# An antibody Fv against a ChsH2 OB-fold protein

The starting design was an antibody Fv that sat across several strands and loops of its target, a ChsH2 C-terminal OB-fold domain-containing protein from Alphaproteobacteria. All structures and binding effects here, however believable, were predicted and never measured.

Target: MKRPVQENLFEEGPPPRLLGSRCRETGELFYPVQAMNPVTHREGTMEQVALPSTGVLLNFSRIARAAPGLPSPFAIGIIALDGGPTLTAQLTDWQDVDLRTGMPVEMTLGCVRTEPDGTSLIGPQYRPAGGSRT

Starting Fv: VH: QVKLVQSGAEVKKPGASVKVSCKASGYGFDISTFAWVRQAPGQGLEWIGEIVLLIDKTNYAQKFQGRATMTADTSTSTVYMELSSLRSEDTAVYYCARGIRELRHFHVWGQGTTVTVSS VL: DIQMTQSPSSLSASVGDRVTITCQASQDIDGNLNWYQQKPGKAPKLLIYYADYLQSGVPSRFSGSGSGTDYTFTISSLQPEDIATYYCQQYDSYPLTFGGGTKVEIK

Predicted starting complex, target first:
């Protein structure tokens, strides 16, 4: 059985995209969706938007033993989306790749956690983009 | 190595149905997206629809809605496209194509299946 | 449906020439565009995705660019093996749609 890890985190596509907020006053982008601008603390200025699908890997950590239900081995990255914002997310398709700071990454969907009853929770992950910009 | 092998050519009469198979090799069948694309003789490419196995959803172009049915059999790693109420303008080569996960970068294609509809 | 207007429908060029093909979308597609090569009797082959990302194993003489509604595919130095028909395809919204194709021949 499969279901979204959380409501209102992403669109299925095409293409799959994270959901976030843009402040109408400042133009700044945030992830996940915010009810209030976390920088200005003003209410009523936020609109829900789909975020860019591609970005660059700023930093990453590999964890040899993940907690039960998580992928093992497990990796997490800090991603600067093209146009913003910066976010933290699970990495996938990384084990046969030399991960490096600055490499291009793309948003995809996958199983981010398996519950004890075997239910797969589907959510956002980032993978090496696989090609090179021309 | 990821590969798509399609079923053989079909000759059908108007009003019949055809079911084309596409057997996938390689890892990750259950999380993949498969598109079906056709090409009539001397014509361009036309997207019929897709099956997104990660989220168990199908999407069809409006002109095929109600006539096309896409299914998958995980135990054999095979996807199917069935087209009913065939007409002569359905004569084409039918391709399956596979993306990485649910992405629409269709980098693997089957060899094509020729379907001929004639009276 | 998003219409993809591809130009030209055919062209003829010499080996070594720079070849340019364009696609115009009927609405903004945010760079969600593939370019394919198809040789006679063969399935299409993906060359470019996200408008300007070169697929693994594809020669670097192929490139793409563009944004919004206007996209360009370029072969920097045409080779004999590049004789084919080229298609753009958008994947910004359902249904996914192709351009009409550009047949490339050698003079």
């Amino acid at each position: 059985m499969k279901r979204p890890v959380q409501e209102n985190l992403f669109e299925e596509g095409p293409p799959p995209r994270l959901l976030g907020s843009r402040c109408r006053e400042t133009g700044e982008l945030f992830y996940p969706v915010q009810a209030m601008n976390p920088v200005t603390h003003r209410e009523g200025t936020m609109e829900q938007v789909a975020l860019p699908s591609t970005g660059v890997l700023l930093n990453f950590s590999r964890i040899a033993r993940a907690a039960p239900g998580l992928p093992s081995p497990f990796a997490i990255g800090i991603i600067a989306l093209d146009g913003g914002p910066t976010l933290t997310a699970q990495l996938t398709d990384w084990q046969d790749v030399d991960l490096r700071t600055g490499m291009p990454v793309e948003m995809t969907l996958g199983c981010v956690r398996t519950e004890p009853d075997g239910t797969s929770l589907i959510g956002p992950q980032y993978r090496p983009a696989g090609g090179s910009r021309t | 190595q990821v590969k798509l092998v399609q079923s053989g050519a079909e000759v059908k009469k108007p009003g019949a149905s055809v079911k084309v198979s596409c057997k996938a090799s390689g890892y990750g069948f259950d999380i993949s997206t498969f598109a079906w694309v056709r090409q009539a003789p001397g014509q361009g490419l036309e997207w019929i629809g897709e099956i997104v196995l990660l989220i168990d959803k199908t999407n069809y172009a409006q002109k095929f809605q109600g006539r096309a049915t896409m299914t998958a059999d995980t135990s054999t790693s095979t996807v199917y496209m069935e087209l009913s109420s065939l007409r002569s303008e359905d004569t084409a080569v039918y391709y399956c194509a596979r993306g990485i996960r649910e992405l629409r970068h269709f980098h693997v294609w089957g060899q094509g299946t020729t379907v001929t509809v004639s009276s | 449906d998003i219409q993809m207007t591809q130009s030209p429908s055919s062209l003829s060029a010499s080996v070594g020439d720079r070849v340019t093909i364009t696609c115009q979308a009927s609405q903004d597609i945010d760079g969600n565009l593939n370019w394919y090569q198809q040789k006679p009797g063969k399935a299409p082959k993906l060359l470019i995705y996200y408008a300007d990302y070169l697929q693994s194993g594809v020669p670097s003489r192929f490139s793409g660019s563009g944004s919004g509604t206007d996209y360009t595919f370029t072969i920097s130095s045409l080779q004999p093996e590049d004789i084919a028909t080229y298609y753009c395809q958008q994947y910004d919204s359902y249904p996914l749609t192709f351009g009409g194709g550009t047949k490339v021949e050698i003079k």

Numbering is sequential along each chain. H: and L: mark the binder's heavy and light chains, and residues without a prefix are the target's. CDR-H3 lay against the strand around E106 and T108, with CDR-H2 beside K2, E12 and L109. CDR-L1 and CDR-L3 met the loop from P14 to R17, while CDR-L2 held the C-terminal tail.

## CDR-L1 and the proline-rich loop

The first design carried L:D30R, replacing an aspartate that only grazed R17. It was a predicted gain for binding. The arginine formed a salt bridge with E11 and lay against R17, whose salt bridge to L:D92 was lost. Reaching E11 probably outweighed having like charges side by side. This became the parent sequence, the base for further mutations.

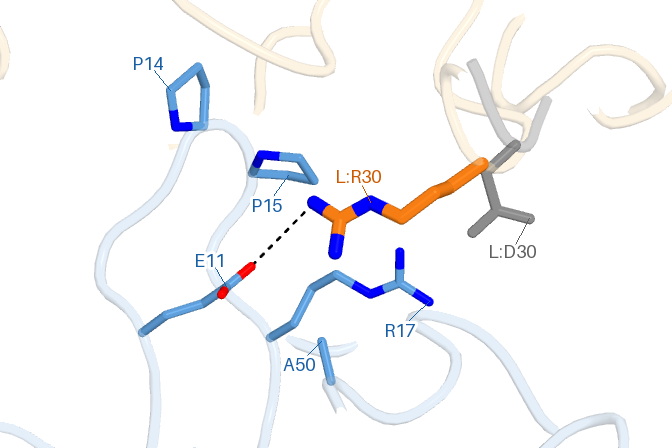
L:D30R near E11, P14, P15 and R17, with the old side chain gray, the new one orange and target residues blue. The close-ups each come from a single predicted structure, whose polar contacts are dashed; the discussion ignores those that don't recur across predictions.

## CDR-H3 and the C-terminal tail

Next came H:R101N with L:Y53F. The arginine had a salt bridge to D93, a hydrogen bond to T92 and contact with T108; the tyrosine touched T54 and A129 and hydrogen-bonded to R133. With these mutations, predicted binding appeared greatly diminished, and no reliable pose emerged. Asparagine is short and neutral, so losing the D93 pairing was a plausible cause, though the mutations weren't separated.

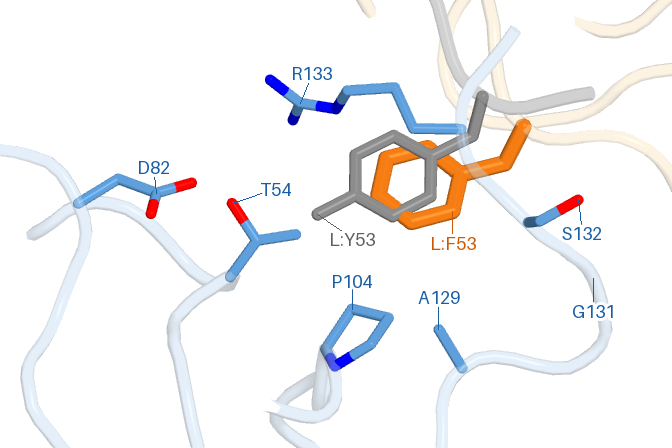
L:Y53F with T54, P104, A129 and R133.

H:R101K changed the same D93 partner, alongside L:L54A, where the leucine rested on T134 and made a backbone hydrogen bond with S132. This variant was predicted to bind about as tightly as the parent sequence. Lysine retained the links to D93 and T92, suggesting that a long, positive side chain sufficed. Alanine gave up the T134 packing but kept the backbone bond.

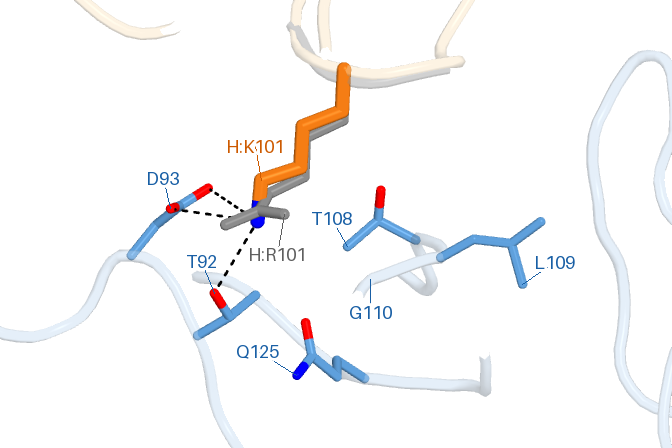
H:R101K with T92, D93 and T108.

Another design combined L:Y49H and L:L96W. The framework tyrosine hydrogen-bonded to the backbone of A129 and G131, and the leucine just brushed P14. The pair was modelled as strongly affinity-reducing, with no dependable placement of the Fv. Histidine may have fallen short of the tail, or tryptophan may have crowded the loop.

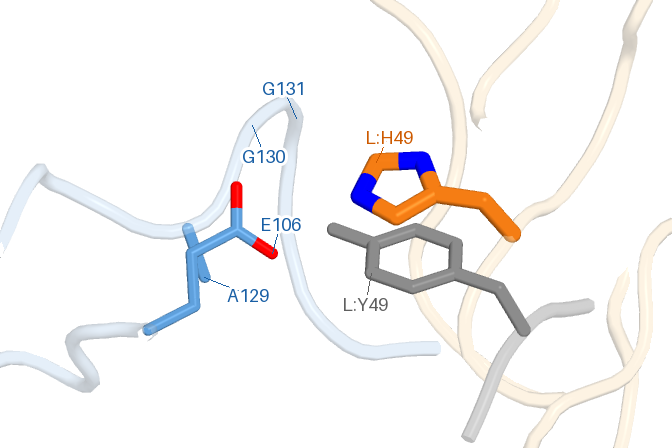
L:Y49H with E106, A129, G130 and G131.

L:N32M and L:D52L replaced an asparagine lying on P15 and an aspartate salt-bridged to R133. Together they were a large predicted loss for binding. Methionine still touched P15 and leucine kept the backbone bonds to T134, but the salt bridge disappeared, as did the H:I100 contact with R127. Putting a hydrocarbon where R133 had a countercharge was the likeliest problem, although methionine could have contributed.

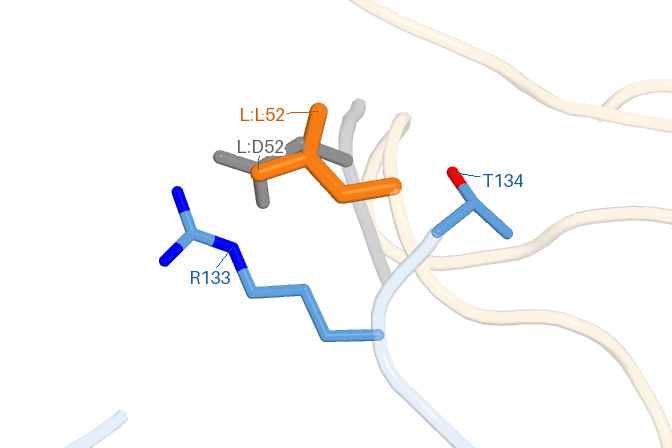
L:D52L beside R133 and T134.

H:R101S and L:L54Y revisited the arginine paired with D93 and the leucine on T134. In their presence, computed binding looked far weaker, and the complex could not be modelled with confidence. Serine, like asparagine, cannot form a salt bridge, which fitted a need for positive charge at H:101. The bulky tyrosine was a second suspect.

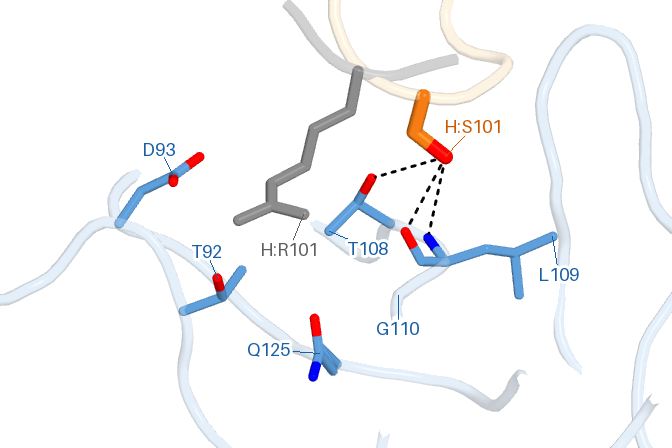
H:R101S with T92, D93 and T108.

## CDR-H2 and the N-terminal region

H:L54F arrived with L:R30Q. The leucine touched L109 and hydrogen-bonded through its backbone to K2, while the arginine sat between E11 and R17. The variant was expected to bind more tightly than the parent sequence and replaced it. Phenylalanine kept the backbone bond and spread over K2, L109, G110 and I122. Glutamine gave up E11 but hydrogen-bonded to R17, and the salt bridge from L:D92 to R17 returned. Fuller coverage of a nonpolar patch and relief of charge repulsion could each have helped.

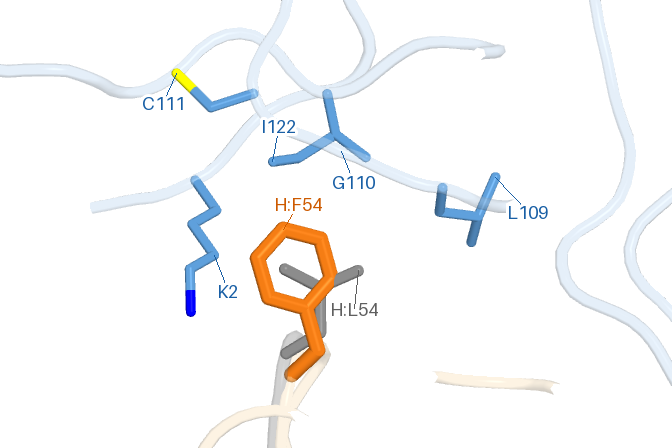
H:L54F with K2, L109, G110 and I122.

H:K57R and L:Y91R then replaced a lysine salt-bridged to E12 and a tyrosine lying on P15. The prediction classed them as affinity-reducing. The new arginines preserved those contacts, though L:Q30 lost its bond to R17. The contacts explained little, but proline generally suits an aromatic face better than a charged neighbor.

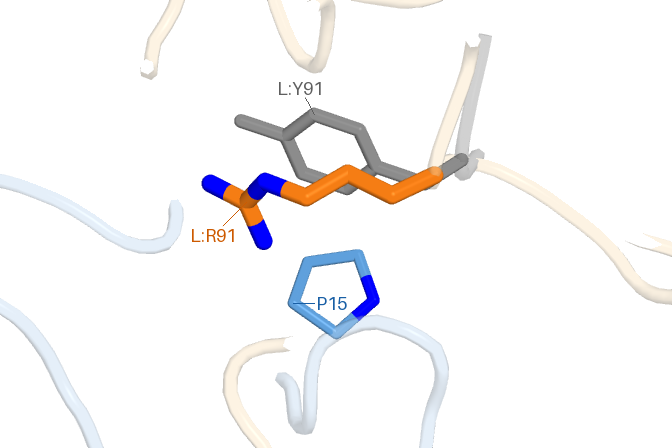
L:Y91R beside P15.

## Around E106 and R127

H:I100R, on its own, changed an isoleucine resting against R127. It was binding-neutral in the prediction. The packing gave way to two positive charges close together, and why that cost nothing apparent was unclear. The isoleucine contact may simply have contributed little.

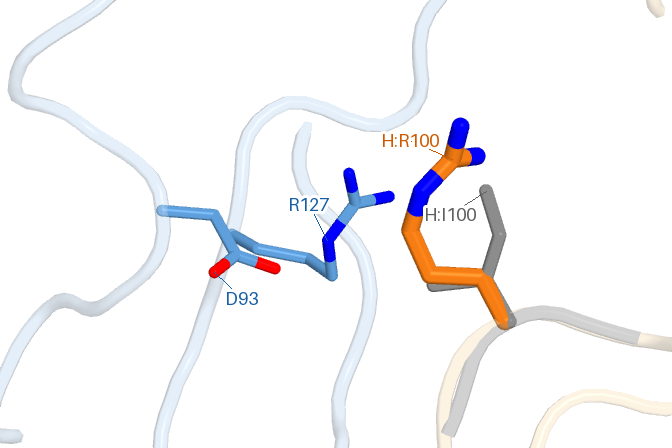
H:I100R near D93 and R127.

The following design paired H:L103V with L:L54F, swapping leucines that touched E106 and T134, respectively. With both present, modelled binding appeared sharply diminished, and there was no trustworthy pose. Both designs with an aromatic at L:54 had now fared badly while alanine was tolerated, hinting at limited room. Each had a second mutation, however, and here the shorter, branched valine might have disturbed CDR-H3.

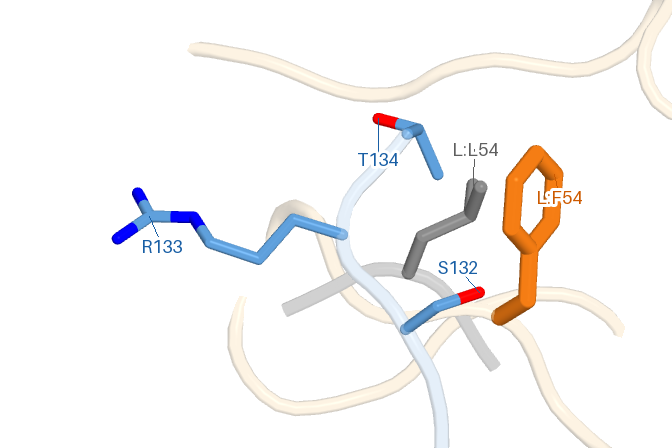
L:L54F with S132, R133 and T134.

L:Y50L and L:Y53F altered neighboring tyrosines: L:Y50 touched T54 and hydrogen-bonded to E106, while L:Y53 covered P104, A129 and R133. This variant's predicted binding roughly matched that of the parent sequence. Leucine kept T54 but lost E106, and phenylalanine retained the ring's contacts. Neither hydroxyl seemed essential, which pointed further toward H:R101N as the trouble in the earlier L:Y53F design.

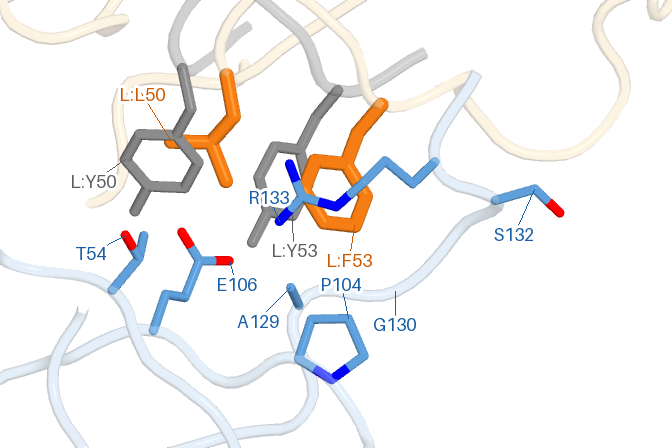
L:Y50L and L:Y53F with T54, P104, E106, A129 and R133.

## The L109 strand and its surroundings

H:E102M was combined with L:S56D. The glutamate lay against P16 and L109, hydrogen-bonding to T108 and the L109 backbone; the serine had no lasting target contact. The pair was computed to be affinity-enhancing and became the parent sequence. Methionine lost the hydrogen bonds but nestled against E12, P16 and L109, while aspartate only skimmed G130 and G131. A neutral, flexible side chain plausibly suited this partly nonpolar spot beside acidic E12, though its effect wasn't isolated.

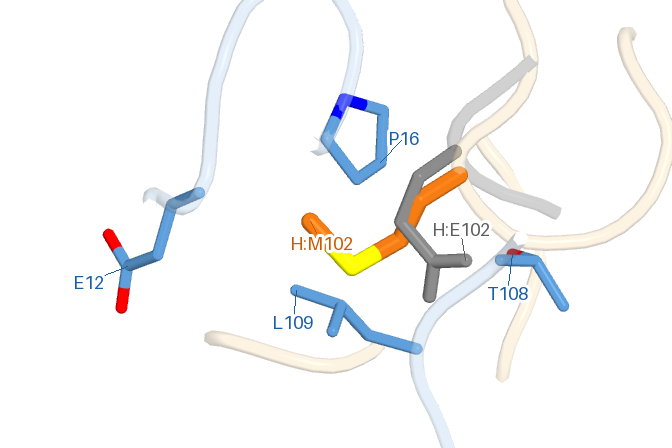
H:E102M with E12, P16, T108 and L109.

H:F54L with H:R101K changed the ring covering K2, L109, G110 and I122 and the arginine engaging T92, D93 and T108. The combination was a predicted loss for binding. Leucine no longer packed against K2, and lysine kept only the D93 salt bridge. Since lysine had been tolerated before, the result suggested that the ring mattered, but lysine's thinner contacts here may have shared the blame.

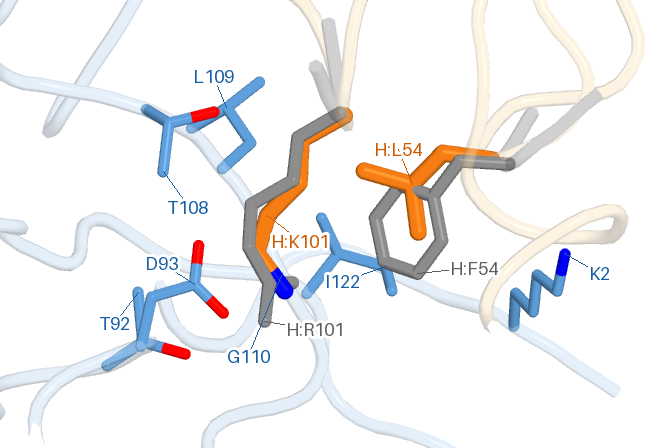
H:F54L and H:R101K with K2, T92, D93, T108, L109 and I122.

## CDR-L2 and the tip of CDR-H3

L:Y53W enlarged a ring that now touched T54 and A129. With tryptophan there, predicted binding appeared unaffected. It reached P104 and R133 too, so extra contact did not automatically help. This position seemed to accept a range of aromatics.

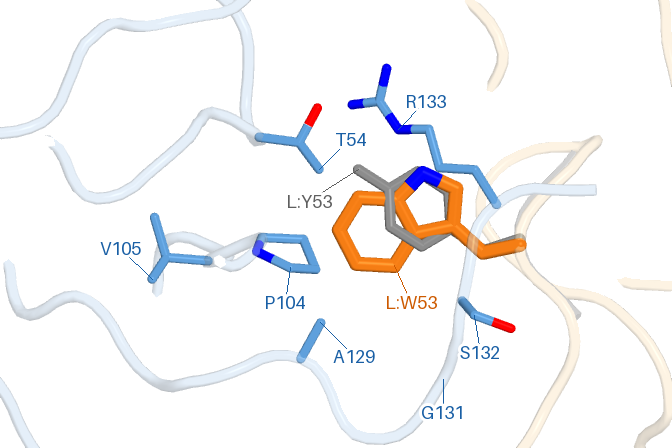
L:Y53W with T54, P104, A129 and R133.

H:L103R replaced the leucine leaning on E106. The variant was modelled as binding about as tightly as the parent sequence, which was retained. Arginine formed a salt bridge with E106 and a hydrogen bond to the A129 backbone, but it approached R127, and H:H105 lost its bond to E106. The gains and costs probably cancelled.

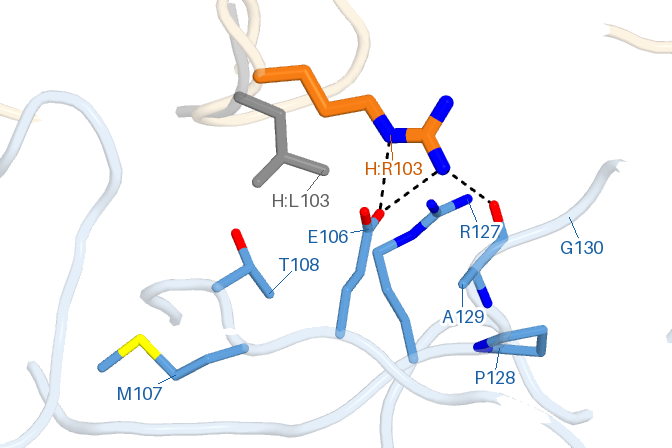
H:L103R with E106, R127 and A129.

## What the target wanted from a binder

The best design carried H:L54F, H:E102M, L:D30Q and L:S56D. Its interface was confidently modelled, and it was predicted to bind far better than the start.

Final Fv: VH: QVKLVQSGAEVKKPGASVKVSCKASGYGFDISTFAWVRQAPGQGLEWIGEIVLFIDKTNYAQKFQGRATMTADTSTSTVYMELSSLRSEDTAVYYCARGIRMLRHFHVWGQGTTVTVSS VL: DIQMTQSPSSLSASVGDRVTITCQASQDIQGNLNWYQQKPGKAPKLLIYYADYLQDGVPSRFSGSGSGTDYTFTISSLQPEDIATYYCQQYDSYPLTFGGGTKVEIK

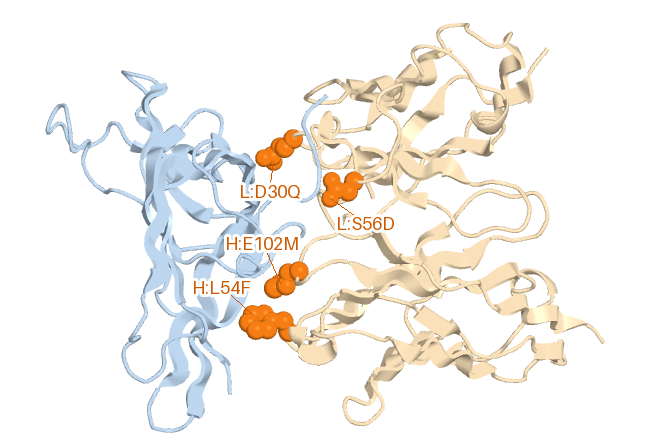
The final complex, with the target pale blue, the binder pale orange and side chains that differ from the start as orange spheres.

The predictions favored nonpolar coverage around L109: an aromatic at H:54 over K2, G110 and I122, and methionine at H:102 beside P16. They also favored complementary charges, with a long positive side chain at H:101 for D93 and an acid at L:52 for R133. At L:30, arginine improved on aspartate, and the best design had neutral glutamine, with L:D92 pairing with R17. That design also kept L:Y49 against the tail's backbone and L:Y91 on P15. H:100, L:50 and L:53 looked more forgiving.

The predictions argued against short, neutral residues at H:101 and against removing the charge at L:52. More tentatively, they disfavored aromatics at L:54, tryptophan at L:96, histidine at L:49, arginine at L:91 and valine at H:103. Most of these preferences came from paired mutations, so each position's individual role remained an inference.